Nanobody mutations against an AraC family transcriptional regulator

The surface covered by this nanobody, on an AraC family transcriptional regulator from an unclassified Bradyrhizobium, centred on a proline-containing loop and the helix after it, with a second loop alongside. The structures and all effects on binding described here came from computation and should be read as plausible estimates, not measurements.

Target sequence: MVMRFRELIEQHYRDHPPLGFYARKLGVTTARLNSCCRVTTGRSSLALINDRLLTEAKRSLLYSDMTVNEIGVALGYDDAAYFNRFFSRRVGLPPGRFRDTPYLGTAEVDRVHWIKLEL

Starting nanobody: QVQLQESGGGLVQAGGSLRLSCAASGSIFSRRWMGWYRQAPGKEREFVAAISRSGITDYADSVKGRFTISRDNAKNTVYLQMNSLKPEDTAVYYCAVFRPASGEYHYWGQGTQVTVSS

A model of the two together, with the target as the first chain:
């Protein structure tokens, strides 16, 4: 189930579907979907969706010349303020700051050892 | 904030059709999933249909093939065309907007009554 959920997230994450959409595609309730995600990954279903959005935001900031506003729009956020808050709360830095300090954004390394003193 | 106004409900005989409308105030609706829920007396609220900004649709099994959701992003309006109506479709129909921060649909307005007589 969680593998199929991740595949659906990949197809739809930019469109911000409600959990009910994913649950219906998988033939389960939203409660069942969330329970399976927590058992399998230790994270809620909503957290897995947000993780994919966050990963793509980081990739766009580091590996493209898109503006912060363009990234927010491409990821389907309503406005730049909402995208900024979403990103900042989860990364600990505003998107523009993250782009300027890539050593704090090396998600491929153990960021807990590097960033938790700042969070 | 955001206000939703449902309209188009009424009394109709079984097999008939109705078209519901939901006009939204504010530009934020052009970017969000919008949809319809319904609640019959003594029952829990039930998902009916939803549509994304880009036109991806989602339907409850009980209405698939009979109901069609559409939207006009320029007018911030979502529509529900209800065909082949049955007495079990009798309910108050609520327009809903998805709130990403909450992870669920948020309801506004008072709803519109749909009554299907046999």
């Amino acid at each position: 189930m969680v593998m199929r959920f991740r595949e659906l997230i990949e197809q739809h994450y930019r469109d911000h579907p409600p959990l009910g959409f994913y649950a219906r595609k998988l033939g389960v309730t939203t409660a069942r979907l969330n329970s399976c995600c927590r058992v399998t990954t230790g994270r809620s279903s909503l957290a897995l969706i947000n993780d994919r959005l966050l990963t793509e935001a980081k990739r766009s900031l580091l590996y493209s010349d898109m503006t912060v506003n363009e990234i927010g729009v491409a990821l389907g956020y309503d406005d730049a303020a909402y995208f900024n808050r979403f990103f900042s709360r989860r990364v600990g830095l505003p998107p523009g700051r993250f782009r300027d300090t890539p050593y704090l954004g090396t998600a491929e390394v153990d960021r807990v050892h590097w960033i938790k003193l700042e969070l | 904030q955001v206000q939703l106004q449902e309209s188009g409900g009424g009394l109709v005989q079984a097999g008939g059709s109705l078209r519901l409308s939901c006009a939204a105030s504010g530009s934020i609706f052009s970017r969000r999933w919008m949809g319809w829920y319904r609640q019959a007396p003594g029952k829990e609220r039930e998902f009916v249909a939803a549509i994304s900004r880009s036109g991806i649709t989602d339907y409850a099994d009980s209405v698939k093939g009979r109901f069609t959701i559409s939207r006009d992003n320029a007018k911030n309006t979502v529509y529900l065309q209800m065909n082949s109506l049955k007495p079990e479709d009798t309910a108050v129909y609520y327009c809903a907007v998805f709130r990403p921060a909450s992870g669920e649909y948020h309801y506004w307005g008072q709803g519109t009554q749909v009554t299907v007589s046999s």

Residues are numbered sequentially along each chain, not by an antibody scheme. In the starting model, the binder's CDR1 reached target D15 through F21 as well as D78, CDR2 lay against D15, F21 and R24, and CDR3 met P17, P18 and Y82. Each mutant was made from, and compared with, the best design up to that point, called the parent sequence. Mutations always refer to the binder.

Mutant 1. P100R+G103R changed two CDR3 residues: P100 grazed target Y82, and G103 had no consistent partner. Predicted binding was greatly reduced. The mutant could not be placed reliably on the target. Two long, positive side chains may have crowded the loop, but their effects could not be separated.

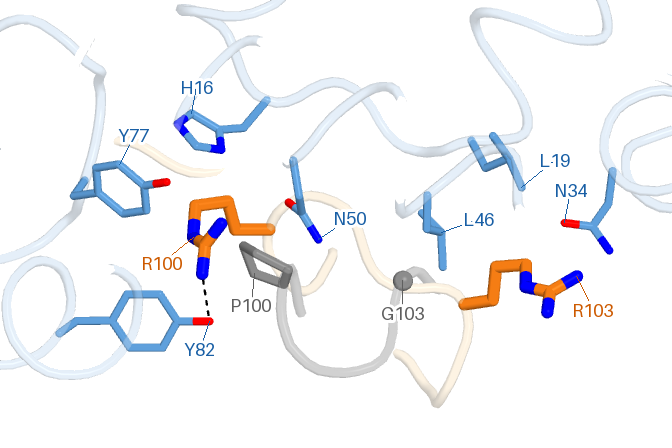
P100R+G103R near target H16, L46 and Y82, with old side chains in gray, new ones in orange and target residues in blue. Throughout, dashed lines are the polar contacts of just the one model drawn; the text counts only contacts that most of the models share.

Mutant 2. D58F+F98V replaced a CDR2 aspartate that lay against target F21 and formed a salt bridge with R24, along with a CDR3 phenylalanine resting on P17 and P18. Computed binding went down sharply, and no dependable pose emerged. Phenylalanine cannot form that salt bridge, and valine offers the prolines much less surface, so either mutation could have been responsible.

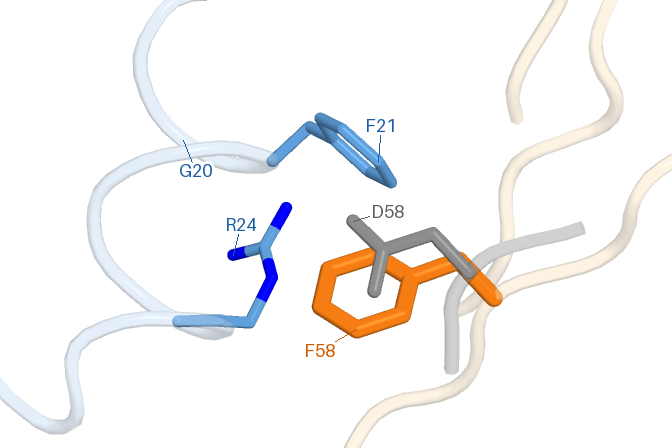
D58F with target G20, F21 and R24.

Mutant 3. W33Y altered the CDR1 tryptophan that hydrogen-bonded to the backbone of target D15 and H16 while packing against P17, P18 and F21. The modelled interaction got much weaker, leaving the binder's position uncertain. Tyrosine is aromatic too, but its smaller ring and differently placed donor probably could not supply the packing and hydrogen bonding together.

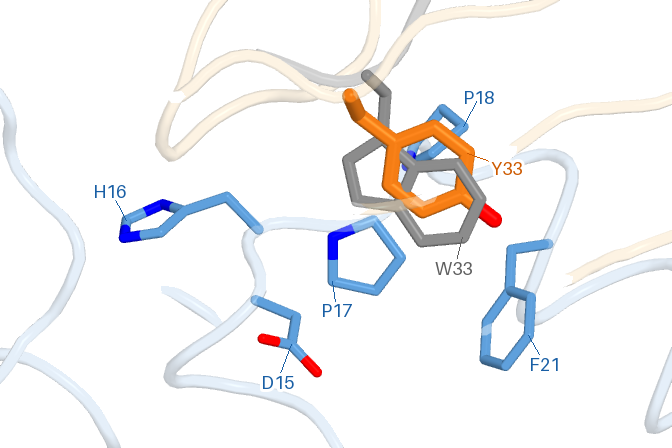
W33Y with target D15, H16, P17, P18 and F21.

Mutant 4. P100G removed the CDR3 proline at the edge of target Y82. Predicted binding was essentially unchanged, and the parent sequence was retained. The glycine only brushed target H16. The proline's ring and rigidity apparently contributed little at this stage.

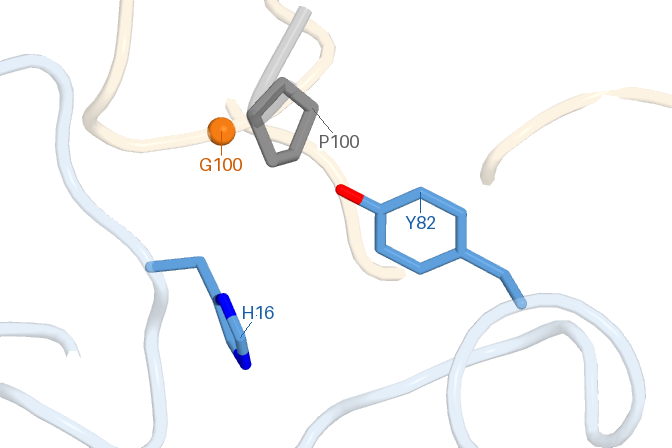
P100G with target H16 and Y82.

Mutant 5. S52D+F98Y changed the CDR2 serine that hydrogen-bonded to target D15 and the phenylalanine on P17 and P18. The mutant performed about as well as the parent sequence in silico and was not adopted. Binder Y98 still covered both prolines, as a similar ring might be expected to do. Binder D52 put a negative charge beside target D15 with no evident net cost, although opposing effects of the two mutations could have cancelled.

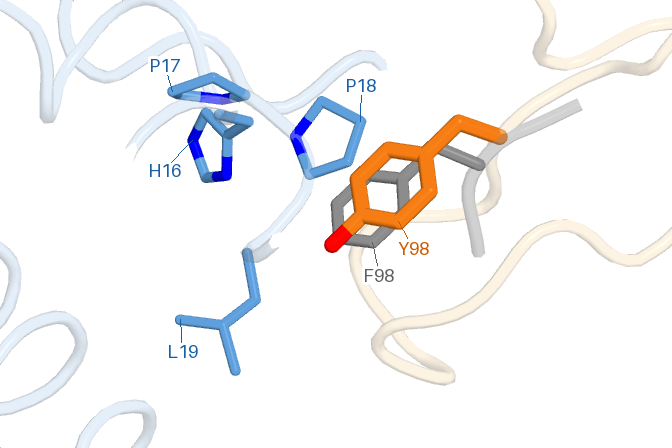
F98Y with target H16, P17, P18 and L19.

Mutant 6. S52T+Y59H, both in CDR2, replaced the serine bonded to target D15 and a tyrosine in marginal contact with R24. The pair was predicted to weaken binding severely, and it gave no trustworthy complex. Threonine keeps a hydroxyl, so the old contacts did not readily explain this. Its branching may have fitted poorly, or the histidine may have disturbed the binder itself.

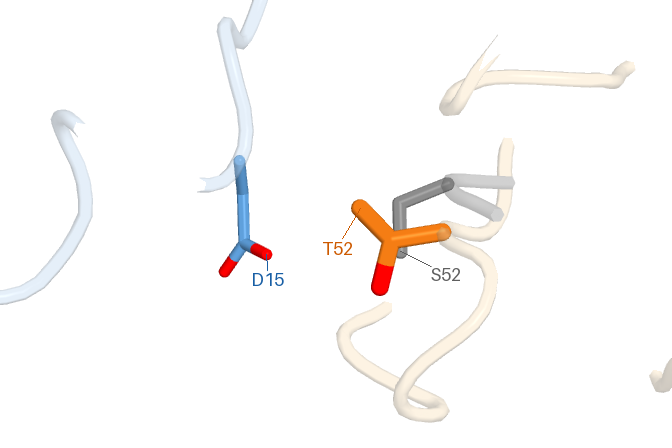
S52T with target D15.

Mutant 7. W33K put lysine in place of the tryptophan spanning target D15 to F21. Computed binding fell steeply, with no well-defined placement. Any attraction to target D15 seemingly could not replace a broad, rigid ring. Together with W33Y, this suggested that the site needed the particular shape and hydrogen-bond donor of tryptophan.

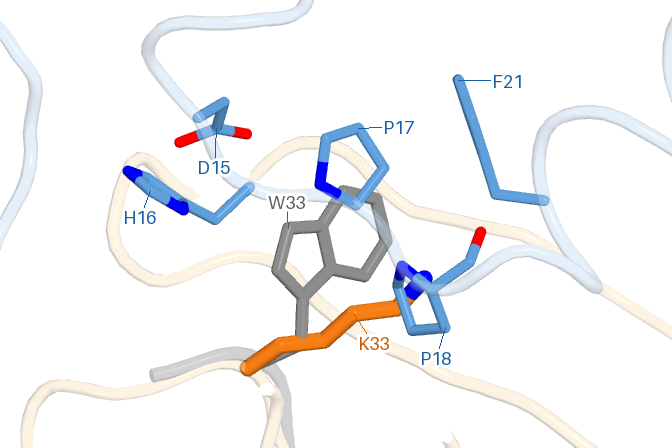
W33K, laid onto the parent sequence's pose, with target D15, H16, P17, P18 and F21.

Mutant 8. R32K+I56T+Y105V changed a residue in each CDR: R32 formed a salt bridge with target D78, I56 packed against F21, and Y105 against P18. The mutant underperformed in silico. K32 still touched D78 but without the salt bridge, T56 stayed on F21, and V105 no longer reached the target. Binder R31 and W33 gained packing against target G76 and H16, respectively. The lost salt bridge and the lost ring on P18 were both plausible causes.

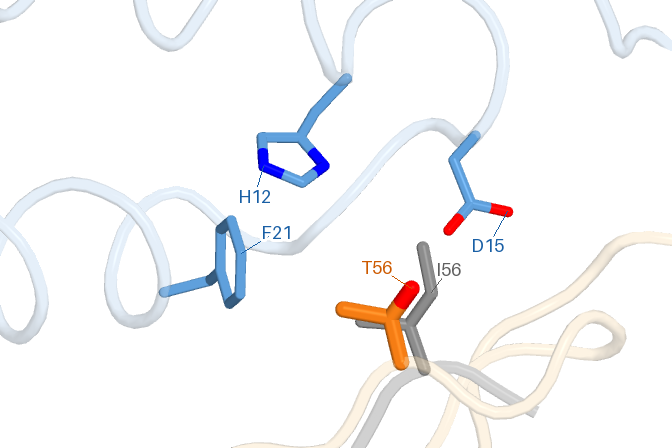
I56T with target H12, D15 and F21.

Mutant 9. S54T+G103D replaced a CDR2 serine on the fringe of target D15 and the CDR3 glycine that had no regular contact. Predicted binding was improved, and this became the parent sequence. T54 remained peripheral, whereas D103 hydrogen-bonded to the backbone of target L19 and packed against L46. A carboxylate is a good acceptor for an exposed backbone NH, which made G103D the likelier contributor, though neither mutation was tested alone.

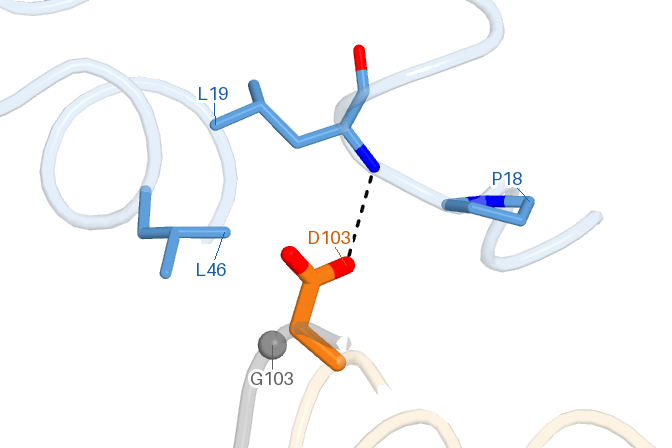
G103D with target P18, L19 and L46.

Mutant 10. I56G+Y59F+Y105Q changed I56, now against target H12 and F21, along with Y59 at the edge of R24 and Y105 on P18. The modelled interaction got weaker. G56 and Q105 made no lasting contact, F59 stayed marginal, and the binder shifted. Hydrogen bonds appeared from binder S52 to target D15 and between the backbones of binder A101 and target P17. However, F98 left target P17, A101 left Y82, and D103 lost its bond to L19. Stripping packing from two sides probably loosened the fit.

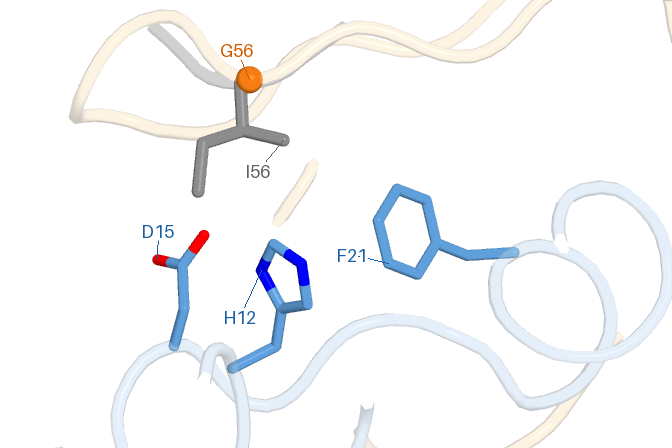
I56G with target H12, D15 and F21.

Mutant 11. F98I exchanged the ring on target P17 and P18 for a branched aliphatic side chain. Computed binding went down. I98 reached only P18, and packing was also lost between binder A101 and target Y82 and between binder Y105 and target P18. Prolines sit well against aromatic faces, and the ring may also have supported the rest of CDR3.

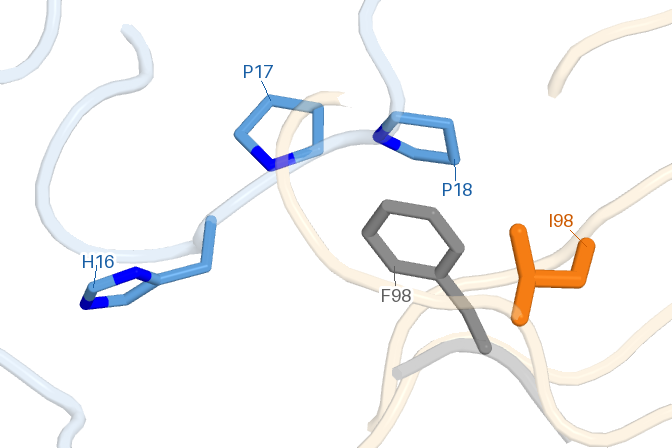
F98I with target H16, P17 and P18.

Mutant 12. M34V+I56T+A101N changed a CDR1 methionine with no steady target contact, the isoleucine on target H12 and F21, and the CDR3 alanine against Y82. The mutant outperformed the parent sequence in silico and replaced it. N101 hydrogen-bonded to target N50 and Y77 and packed against Y77 and F86, while T56 kept F21 and V34 stayed out of contact. Binder W33 and S52 gained contacts with target D15, and the P100 backbone bonded to Y82, although D103 lost its bond to L19. An amide, able both to donate and to accept hydrogen bonds, seemed well suited to this partly polar, partly aromatic pocket. A101N was thus the most plausible cause, but it was not isolated.

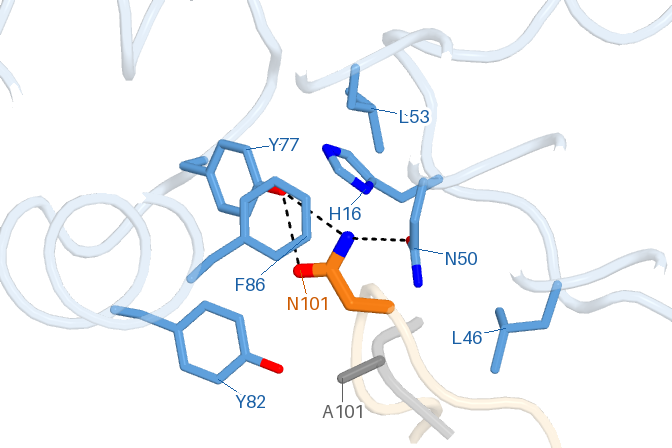
A101N, with the old binder laid onto the new pose, among target N50, Y77, Y82 and F86.

Mutant 13. R31K+S52R replaced the CDR1 arginine lying against target D78 and the serine bonded to D15. Predicted binding was reduced drastically, and no credible pose was found. Both new residues were positive and near acidic partners, so charge matching was not enough. Arginine may have been too long for position 52, though R31K could also have contributed.

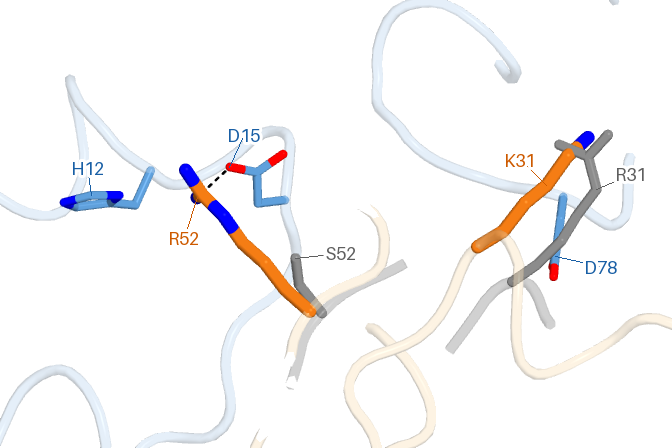
R31K+S52R with target H12, D15 and D78.

Mutant 14. S52H+R53K+N101I changed the serine bonded to target D15, a CDR2 arginine skimming R14, D15 and G76, and the asparagine bonded to N50 and Y77. The modelled interaction became far weaker. In a shifted pose, H52 packed against D15 and bonded to its backbone, binder T54 also bonded to D15, and K53 had no stable partner. I101 lay against target P17, P18, L46 and I49, while binder F98 lost P17 and P100 lost its bond to Y82. Isoleucine's inability to make the amide's hydrogen bonds was one likely factor among the three mutations.

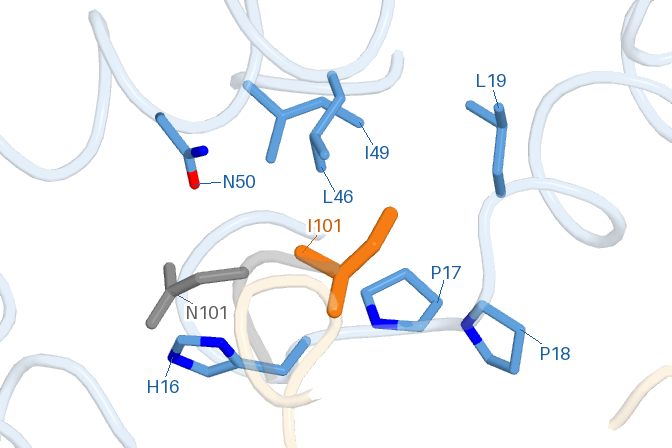
N101I with target P17, P18, L46, I49 and N50.

Mutant 15. S30G removed a CDR1 side chain that had no persistent contact with the target. Computed binding went up, and the mutation was carried forward. G30 itself only brushed target D78, but neighbouring binder R31 gained packing against G76 and a backbone hydrogen bond to D78. Glycine's conformational freedom probably let CDR1 settle against that loop.

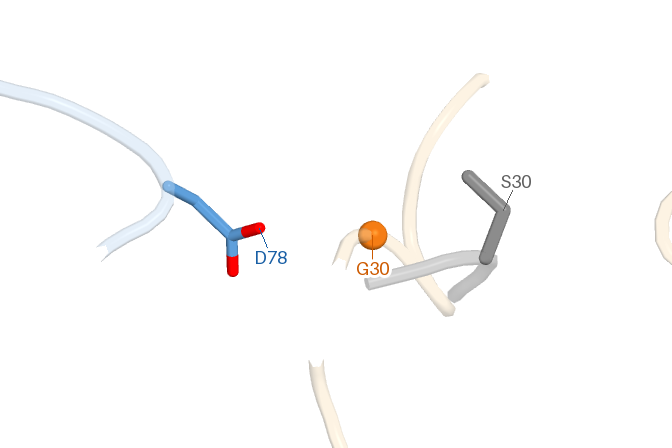
S30G with target D78.

Mutant 16. R32K+F98I changed R32, by now only lightly touching target D78, and the phenylalanine on P17 and P18. The combination was predicted to weaken binding substantially. K32 formed a salt bridge with D78, but I98 held only P18, and binder N101 lost its hydrogen bonds to target N50 and its packing against Y77. The new charge pair apparently could not offset the disruption in CDR3.

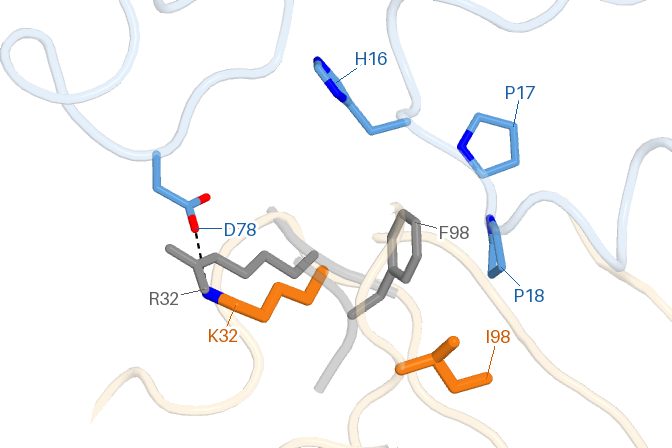
R32K+F98I with target H16, P17, P18 and D78.

Mutant 17. F98I was made alone in the current parent sequence, again removing the ring from target P17 and P18. It underperformed by a wide margin in silico. I98 touched only P18, binder N101 lost its bonds to target N50, and W33 lost packing against D15, although P100 gained contact with Y77. F98I was therefore sufficient for a loss like that of mutant 16. The penalty exceeded that in mutant 11, perhaps because the ring now also helped position N101.

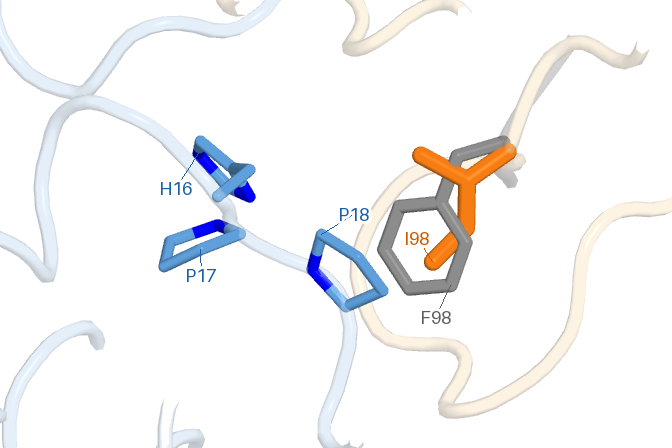
F98I with target H16, P17 and P18.

The best design overall was mutant 15, which differed from the start by S30G+M34V+S54T+I56T+A101N+G103D. Its predicted binding was greatly improved over the starting nanobody, and its interface was modelled with confidence.

Final nanobody: QVQLQESGGGLVQAGGSLRLSCAASGSIFGRRWVGWYRQAPGKEREFVAAISRTGTTDYADSVKGRFTISRDNAKNTVYLQMNSLKPEDTAVYYCAVFRPNSDEYHYWGQGTQVTVSS

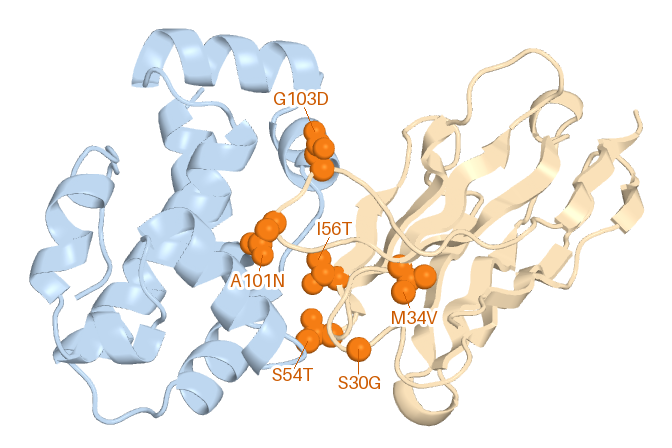
The final complex, with the target in pale blue, the binder in pale orange and side chains that differ from the start as orange spheres.

Above all, the predictions favored aromatic cover of target P17 and P18. Binder position 33 needed tryptophan, which also reached F21 and the D15 backbone. Position 98 needed a ring, either phenylalanine or, in one paired mutant, tyrosine. Binder Y105 added packing on P18, while F47 and the acidic D58 met target R24, and threonine at 56 sufficed to reach F21. The evidence for Y105 and D58 came only from combined mutations, and F47 was never varied.

Around this core, the models favored asparagine at binder 101 for target N50, Y77 and F86, with the P100 backbone bonded to Y82. They also favored glycine at 30, which appeared to help R31 meet target G76 and D78. D103 arrived with a predicted gain, but its bond to L19 did not persist, so its role was uncertain.

The predictions argued most clearly against replacing binder W33 or putting an aliphatic residue at 98. With less certainty, they disfavored bulky or branched residues at 52, a hydrophobic replacement for N101, loss of the side chain at 56 or the ring at 105, and arginines at 100 and 103 together.